# Reading an antibody interface on maltose O-acetyltransferase

The binder covers a patch of strands and loops in the C-terminal half of a maltose O-acetyltransferase from Planctomycetota. This surface mixes acidic side chains and arginines with prolines and small hydrophobic residues. The binder is an antibody Fv, numbered sequentially along each chain. Nothing here is measured: all structures and effects on binding are predictions.

Target: MTGHRMHKLRRDLWNVAIGHVPSRRVRRAWLKRMLGELADGAFCCMHVQVFDPHNIFLGERSVINASCILDGRGGPLRIAHDVDIGTCSHIWTLEHDPNDATHATRGAGVTIEDHVWIASRVTVLPGVTIGRGAVVAAGAVVTRDVEPLAIVAGAPARPVGRRDNPLTYRLNFRPRFR

Starting binder: VH: EVQLVQSGPELKKPGASVKVSCKASGYIFTYDEINWVRQAPGQGLEWMGWINANTGEPTYADDFKGRFVFSLDTSVSTAYLQISSLKAEDTAVYYCERYSRGSNWGQGTLVTVSS VL: DIQVTQSPSSLSASVGDRVTITCITSTDILVSMNWYQQKPGKVPKLLISGASRLKPGVPSRFSGSGSGTDFTLTISSLQPEDVATYYCLQDWGDTDTFGQGTKVEIK

A model of the two together, with the target as the first chain:
Amino acid sequence: MTGHRMHKLRRDLWNVAIGHVPSRRVRRAWLKRMLGELADGAFCCMHVQVFDPHNIFLGERSVINASCILDGRGGPLRIAHDVDIGTCSHIWTLEHDPNDATHATRGAGVTIEDHVWIASRVTVLPGVTIGRGAVVAAGAVVTRDVEPLAIVAGAPARPVGRRDNPLTYRLNFRPRFR
Amino acid sequence: EVQLVQSGPELKKPGASVKVSCKASGYIFTYDEINWVRQAPGQGLEWMGWINANTGEPTYADDFKGRFVFSLDTSVSTAYLQISSLKAEDTAVYYCERYSRGSNWGQGTLVTVSS
Amino acid sequence: DIQVTQSPSSLSASVGDRVTITCITSTDILVSMNWYQQKPGKVPKLLISGASRLKPGVPSRFSGSGSGTDFTLTISSLQPEDVATYYCLQDWGDTDTFGQGTKVEIK
Repeated sequence: MTGHRMHKLRRDLWNVAIGHVPSRRVRRAWLKRMLGELADGAFCCMHVQVFDPHNIFLGERSVINASCILDGRGGPLRIAHDVDIGTCSHIWTLEHDPNDATHATRGAGVTIEDHVWIASRVTVLPGVTIGRGAVVAAGAVVTRDVEPLAIVAGAPARPVGRRDNPLTYRLNFRPRFR
Repeated sequence: EVQLVQSGPELKKPGASVKVSCKASGYIFTYDEINWVRQAPGQGLEWMGWINANTGEPTYADDFKGRFVFSLDTSVSTAYLQISSLKAEDTAVYYCERYSRGSNWGQGTLVTVSS
Repeated sequence: DIQVTQSPSSLSASVGDRVTITCITSTDILVSMNWYQQKPGKVPKLLISGASRLKPGVPSRFSGSGSGTDFTLTISSLQPEDVATYYCLQDWGDTDTFGQGTKVEIK
């Protein structure tokens, strides 16, 4: 089986079955084989869907909470260390031009720097950088870069405050049956 | 392709009003924002404000609170800048701009105010 | 609104020279500074976002630096096609502010 077909098989089995098992150890073992990078202590909770996972890079101790979507199809998705992504959040690297007569795709990578906290039900669009320690409030739609330590909210997301945090924490999230 | 296409040049007398349009295409208009920028002849860029295309809520820079009004028609993906009680100092090129994931500018609309 | 002071207002340099343009803000904006290039008769073009992030397709001779209140755009080796007016734009908070602009010419 070619490397291309092996990657597709691993993604499909994850999205259909393995990503839904309640064992964090089983999910992490599969992620390690499937993602472009899975650093120490990083993991996905249950029901996370991935697209082009070989183009997804997950840094140390970072946590992808339940039912998130991680998309590497349109460019690399790079998630640094100690990033916390809340439930049902979607990170896209591919979209369409709504006015293209062929429904053409366009893509760009996404970079999420360390100590970023993305709350629940956030949508991140292609080509965005979310700066170190930024906070993205629940329900936000991130259409542009987010500066370090900014707290952003709304659709489109705009700064609403500044995070006062030394960013010295290390994530140690170990949920049961997630 | 993302495009912002603005209405043509305007020649006005002091005291008149003008409405500049900015039609967007190539992206989902209502997820985004439109900024307005002024450039008087031979002068620098001045940020006038922005309008949230999702909510219709405008925000104005301090120097542009008053005679300047931003509005939308989402059915045709179009933003508007209306300037009332025109003064000679309002003579400028007016740009619309979308900053999301890059920077896309309209071609500019020259508004000339002369007696 | 946050005030932005850009200097110099104009400069003239030879091809190959290192060019530096500065912007100083009235308050700490972290790294929320952007740099635009406007060639005569053209619309502005975004070169750098977030103080230092070079946009795709922009030549590597352009770089940005700074944080807090002091920001710099550098052209490491000036080329003839770099003749333009350069603007900084702060975008911290709910309103933005352009610097006054720096006109760059070749000797």

Each design is made from the current lead, the best binder so far, and compared with it.

## 1. Heavy-chain R101L

Heavy-chain R101, in CDR-H3, forms a salt bridge with target E95, lies near the like-charged R106, packs against L125, V128 and T143, and hydrogen-bonds to the T143 backbone.

The R101L change is predicted to hurt binding severely, and the starting binder remains the lead. No reliable pose emerges. Leucine keeps some hydrophobic bulk but probably lacks the reach and polar tip this site uses.

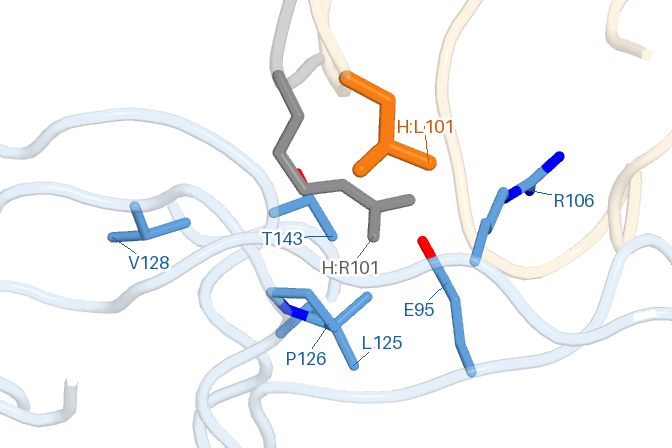
Heavy-chain R101L, overlaid on the earlier pose near target E95, L125, V128 and T143, with the old side chain gray, the new one orange and target residues blue. These views use one predicted model apiece and draw its polar contacts as dashes; the text goes by what most predictions agree on, which may be fewer bonds.

## 2. Heavy-chain W50Q and S100D, light-chain G93L

Heavy-chain W50 rests against target R158, and heavy-chain S100 touches and hydrogen-bonds to T143. The backbone of light-chain G93 hydrogen-bonds to R158.

After these changes, the binder is expected to hold the target far more loosely than the current lead does, so all are dropped. Its placement is uncertain. Losing an aromatic face or crowding a glycine site could be responsible, but the effects cannot be separated.

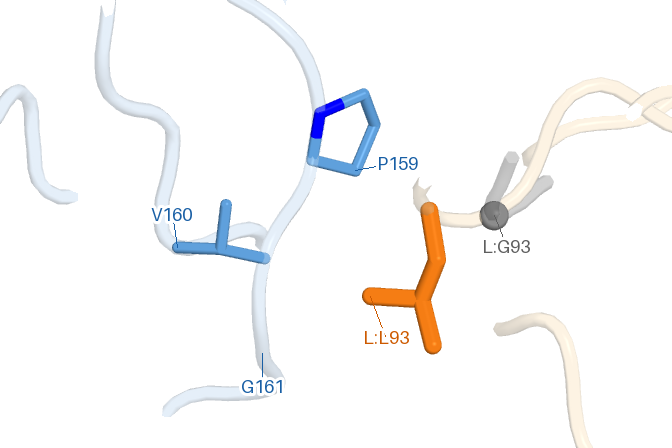
Light-chain G93L beside target P159, V160 and G161.

## 3. Heavy-chain Y31H and E33D, light-chain S32Y

In CDR-H1, Y31 grazes target T143 and P156, while E33 pairs with R144 and R158. In CDR-L1, S32 lies against target E147.

Summary for this trio: a predicted improvement, and the new lead. Heavy-chain H31 stays marginal and D33 keeps both salt bridges. Light-chain Y32 extends its packing to target A150 and P159, while neighboring contacts shift and heavy-chain S100 loses its hydrogen bond. A ring covering these small nonpolar residues is a plausible source of the gain, though no change is tested alone.

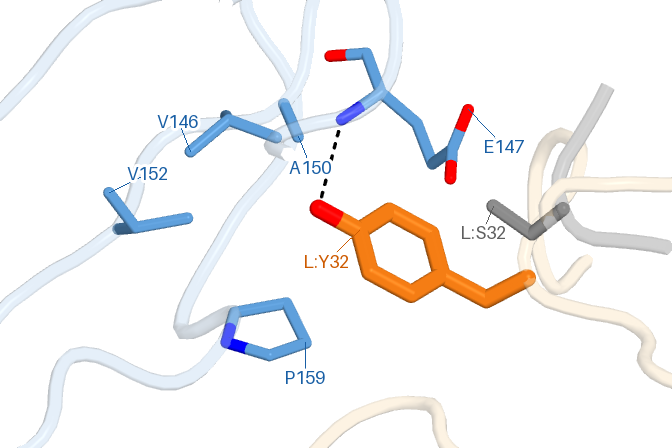
Light-chain S32Y among target E147, A150, V152 and P159.

## 4. Light-chain R53Y

Light-chain R53, in CDR-L2, packs against target D145 and forms salt bridges with both D145 and E147.

The R53Y change is predicted to weaken binding greatly and is not kept. The complex has no dependable pose. A neutral ring cannot balance two neighboring carboxylates, so the positive charge probably matters.

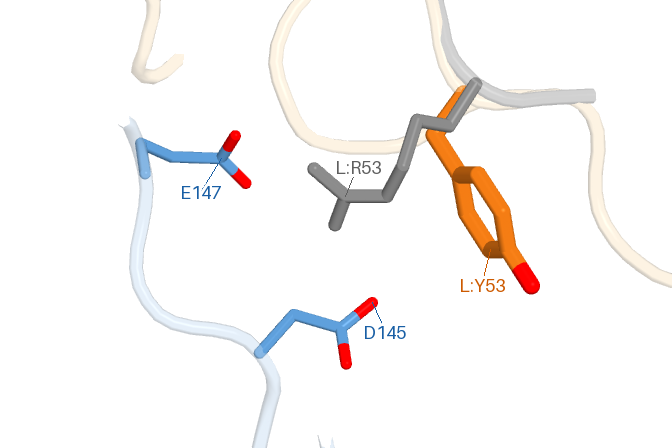
Light-chain R53Y, overlaid on the earlier pose beside target D145 and E147.

## 5. Light-chain V31Y

Light-chain V31, in CDR-L1, sits against target E147.

After V31Y, the binder is predicted to grip more tightly, and this design becomes the lead. Tyrosine covers target P148 as well as E147, and light-chain D28 gains packing and a backbone hydrogen bond with R162. Aromatic rings sit well on proline, which may explain the gain.

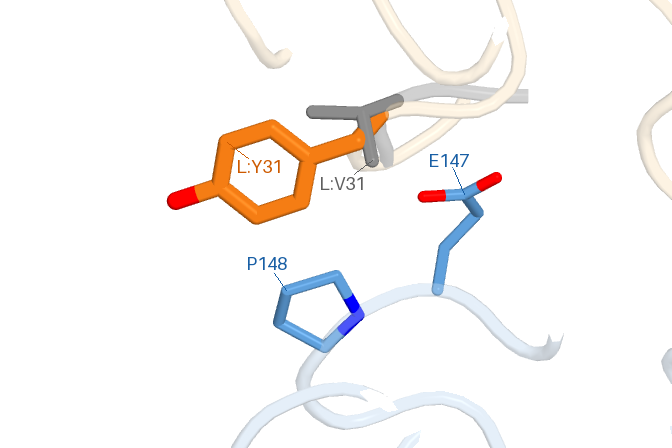
Light-chain V31Y next to target E147 and P148.

## 6. Heavy-chain I28E and S100N, light-chain I29V

All three contacts are faint: heavy-chain I28 with target P98, heavy-chain S100 with T143 and R144, and light-chain I29 with R162.

Summary for these changes: a predicted setback, so the lead stands. Heavy-chain N100 packs against and hydrogen-bonds to T143, heavy-chain E28 remains peripheral, and light-chain V29 has no steady contact. Meanwhile, heavy-chain E1, G26 and D32 lose hydrogen bonds to target D97, N99 and T143, respectively. These losses may outweigh the local gain.

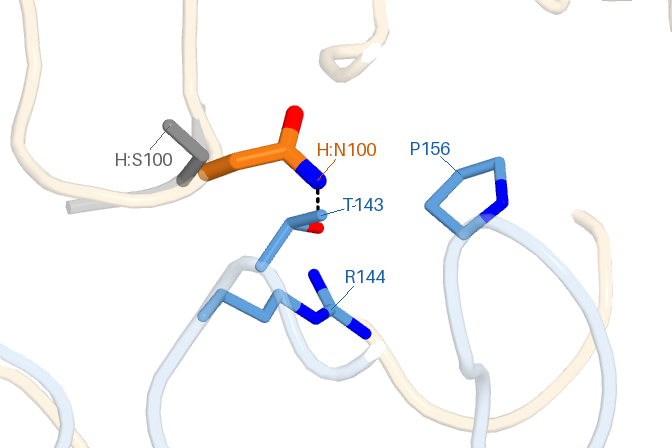
Heavy-chain S100N near target T143, R144 and P156.

## 7. Light-chain Y32E, W92Q and G93V

Light-chain Y32 covers target E147, A150 and P159 and hydrogen-bonds to the E147 backbone. In CDR-L3, W92 lies across target P159, G161 and R162, while G93 makes its backbone bond to R158.

Together, the changes are predicted to hurt binding badly and are discarded. No trustworthy pose results. Removing two rings and placing an acid near E147 both look costly, although neither explanation is isolated.

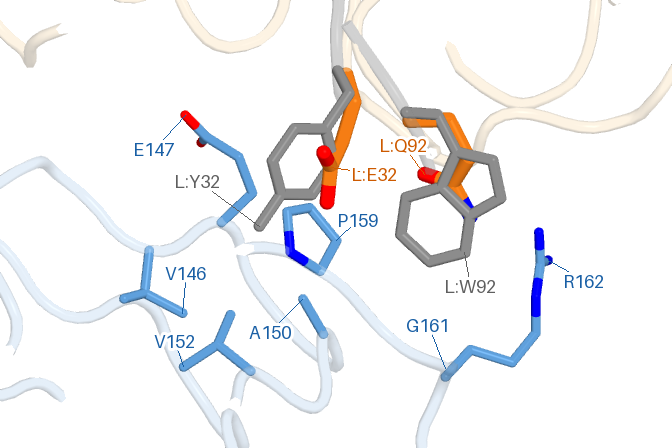
Light-chain Y32E and W92Q, overlaid on the earlier pose near target E147, A150, P159, G161 and R162.

## 8. Heavy-chain Y27L

Heavy-chain Y27, in CDR-H1, only brushes target P98, N99 and R106.

After Y27L, the modelled hold is about as tight as that of the current lead, which stays. Leucine brushes the same residues, suggesting that the ring adds little. Heavy-chain D32 and light-chain D28 lose some contacts without evident cost.

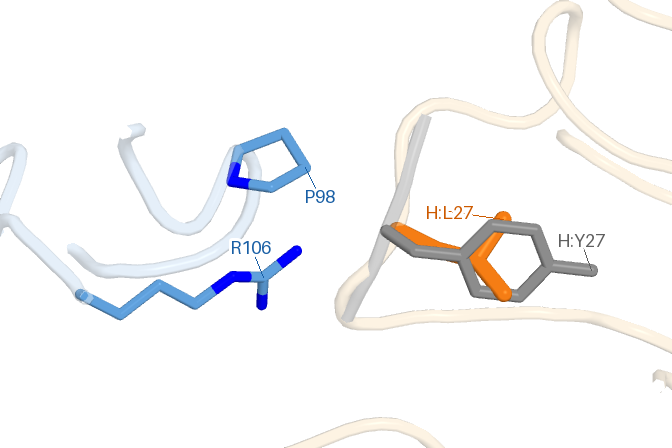
Heavy-chain Y27L near target P98 and R106.

## 9. Heavy-chain N54F and R101W, light-chain L30I

Heavy-chain N54 skims target A155, and light-chain L30 packs against L149 and A150. Heavy-chain R101 pairs with target E95, lies along L125, P126, V128 and T143, and hydrogen-bonds to the P126 and T143 backbones.

Summary for this set: a large predicted setback, with nothing carried forward. The binder cannot be placed with confidence. Tryptophan, like leucine in design 1, cannot form the E95 salt bridge, making R101W the main suspect, though the other changes may contribute.

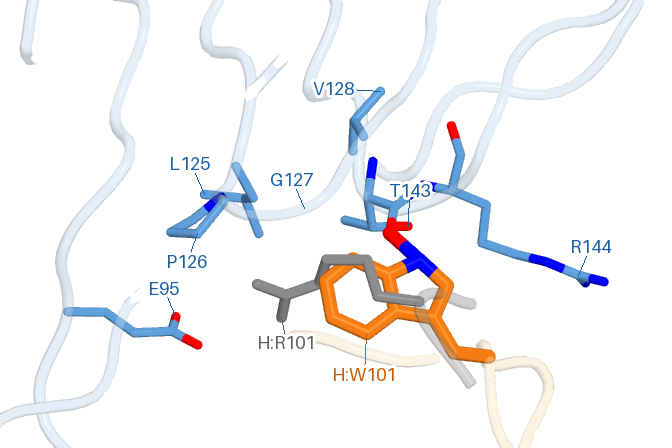
Heavy-chain R101W among target E95, L125, P126, V128 and T143.

## 10. Heavy-chain S100G, light-chain L30I and Y32S

Heavy-chain S100 lightly contacts target T143 and R144. Light-chain L30 meets L149 and A150, and light-chain Y32 spans E147, A150 and P159.

The combination is predicted to damage binding heavily and is set aside. No pose is reliable. Serine gives up the ring's packing, but the starting binder has a defined interface with that same serine, so the other changes probably matter too.

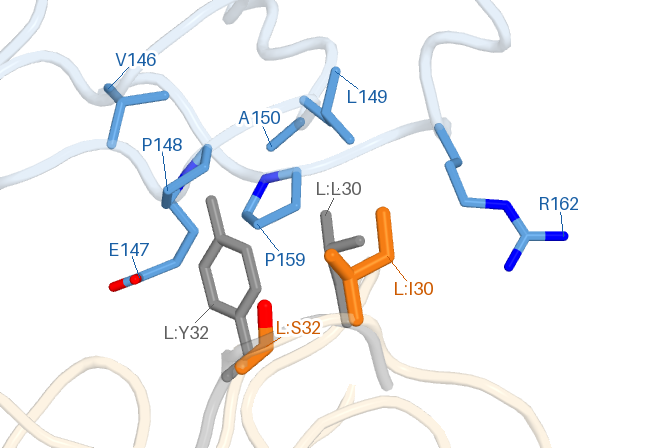
Light-chain Y32S and L30I near target E147, L149, A150 and P159.

## 11. Heavy-chain G26R

Heavy-chain G26, in CDR-H1, hydrogen-bonds through its backbone to target N99 and R106.

After G26R, the binder is expected to hold on about as tightly as the current lead, which is retained. Arginine preserves those bonds, packs against N99 and pairs with target D97. However, heavy-chain E1 loses its bond to D97, and light-chain D28 loses some contact with R162. The gains and losses may cancel.

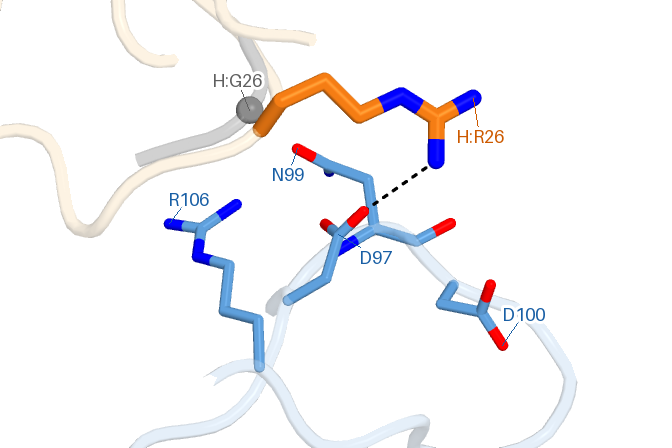
Heavy-chain G26R beside target D97, N99 and R106.

## 12. Heavy-chain D33M

In the current lead, heavy-chain D33 forms a salt bridge with target R158.

Summary for D33M: a predicted improvement, carried forward as the lead. Methionine gives up the bridge and packs against target P156. Heavy-chain Y99 gains packing on P156 and a backbone bond to R144, and heavy-chain S100 regains its bond to T143 as D32 loses one. Nonpolar packing seems to serve better here than an acid, perhaps because light-chain D94 also pairs with R158.

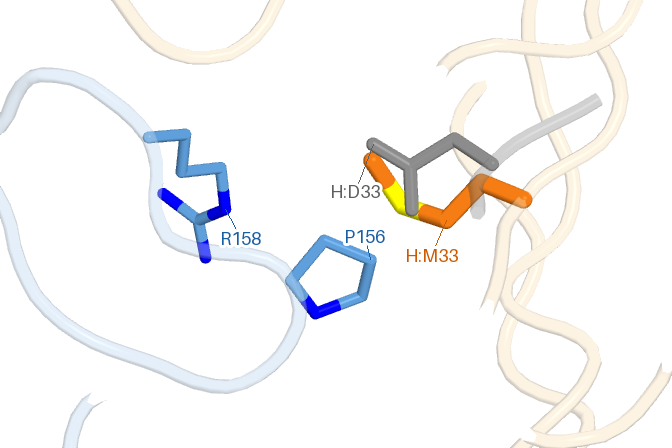
Heavy-chain D33M near target P156 and R158.

## 13. Heavy-chain S100G, light-chain Y32S and W92F

Heavy-chain S100 now touches and hydrogen-bonds to target T143. Light-chain Y32 covers E147, A150 and P159, and light-chain W92 covers P159 and G161.

These changes are predicted to hurt binding sharply and are not adopted. The pose is unresolved. Each shrinks a contacting side chain, which likely thins the interface. Design 10 shares S100G and Y32S, so W92F cannot be singled out.

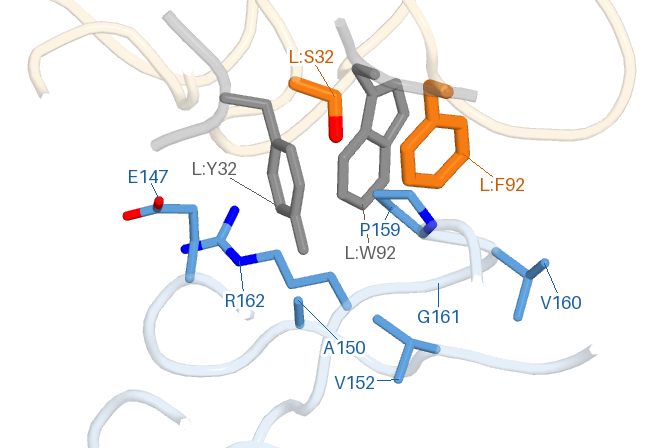
Light-chain W92F and Y32S around target E147, A150, P159 and G161.

## 14. Light-chain D94E

Light-chain D94, in CDR-L3, makes a salt bridge with target R158.

After D94E, the predicted hold roughly matches the current lead's, and aspartate stays. The longer glutamate only grazes R158, so this particular bridge appears dispensable, at least while the negative charge remains.

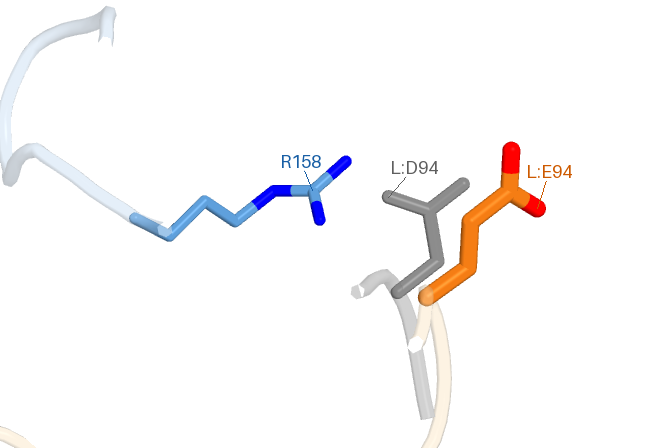
Light-chain D94E beside target R158.

## 15. Light-chain G50R

Light-chain G50, in CDR-L2, makes only slight contact with target E147.

Summary for G50R: a large predicted setback, leaving the lead unchanged. Arginine packs against and pairs with E147, and CDR-L3 gains backbone bonds to R158 and P159. Yet the new charge sits near target R144, and light-chain Y31 loses its packing on P148. Repulsion and crowding may outweigh the added bonds.

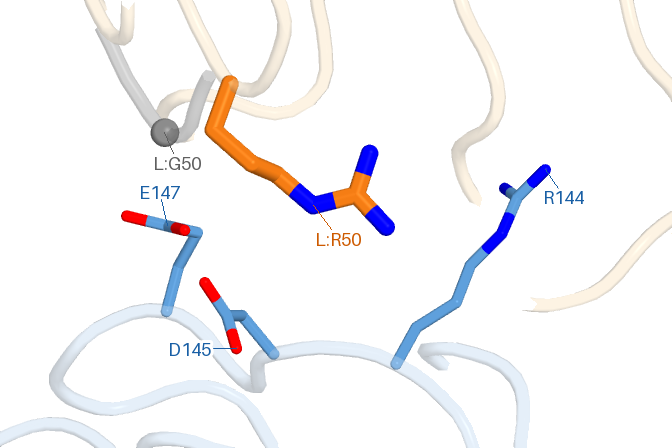
Light-chain G50R among target R144, D145 and E147.

## What the predictions favor

The best binder is design 12, carrying heavy-chain Y31H and E33M and light-chain V31Y and S32Y relative to the start. It is predicted to bind far better than the starting binder, with a confidently modelled interface.

Final binder: VH: EVQLVQSGPELKKPGASVKVSCKASGYIFTHDMINWVRQAPGQGLEWMGWINANTGEPTYADDFKGRFVFSLDTSVSTAYLQISSLKAEDTAVYYCERYSRGSNWGQGTLVTVSS VL: DIQVTQSPSSLSASVGDRVTITCITSTDILYYMNWYQQKPGKVPKLLISGASRLKPGVPSRFSGSGSGTDFTLTISSLQPEDVATYYCLQDWGDTDTFGQGTKVEIK

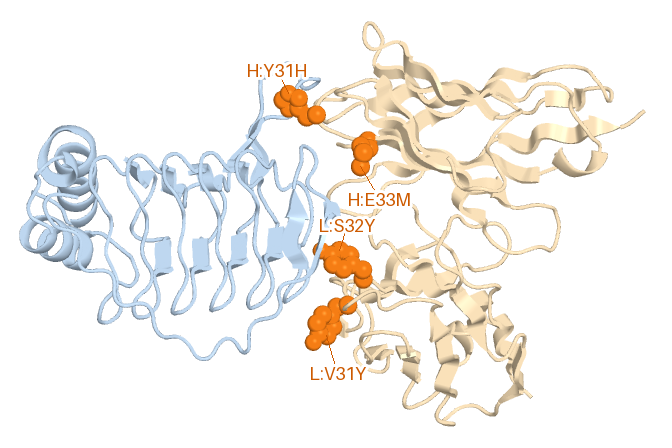
The whole final complex, with the target pale blue, the binder pale orange and side chains that differ from the start as orange spheres.

The predictions favor two arginine anchors: heavy-chain R101, reaching target E95 and packing against L125 and V128, and light-chain R53, facing D145 and E147. Around them, they favor covering the target's prolines, with methionine at heavy-chain 33 on P156 and tyrosine at light-chain 31 on P148. Light-chain Y32 and W92 on P159 fit this pattern, and heavy-chain S100 offers a small polar partner for T143, but evidence for these three comes only from combined changes.

Heavy-chain 26 and 27 and light-chain 94 tolerate the replacements tried. The predictions argue against uncharged replacements for either anchor, stripping away several contacting side chains at once, and putting a bulky positive residue at light-chain 50, near target R144. An extra salt bridge is not enough to justify a change, because its value depends on the surrounding charges and the packing it disturbs.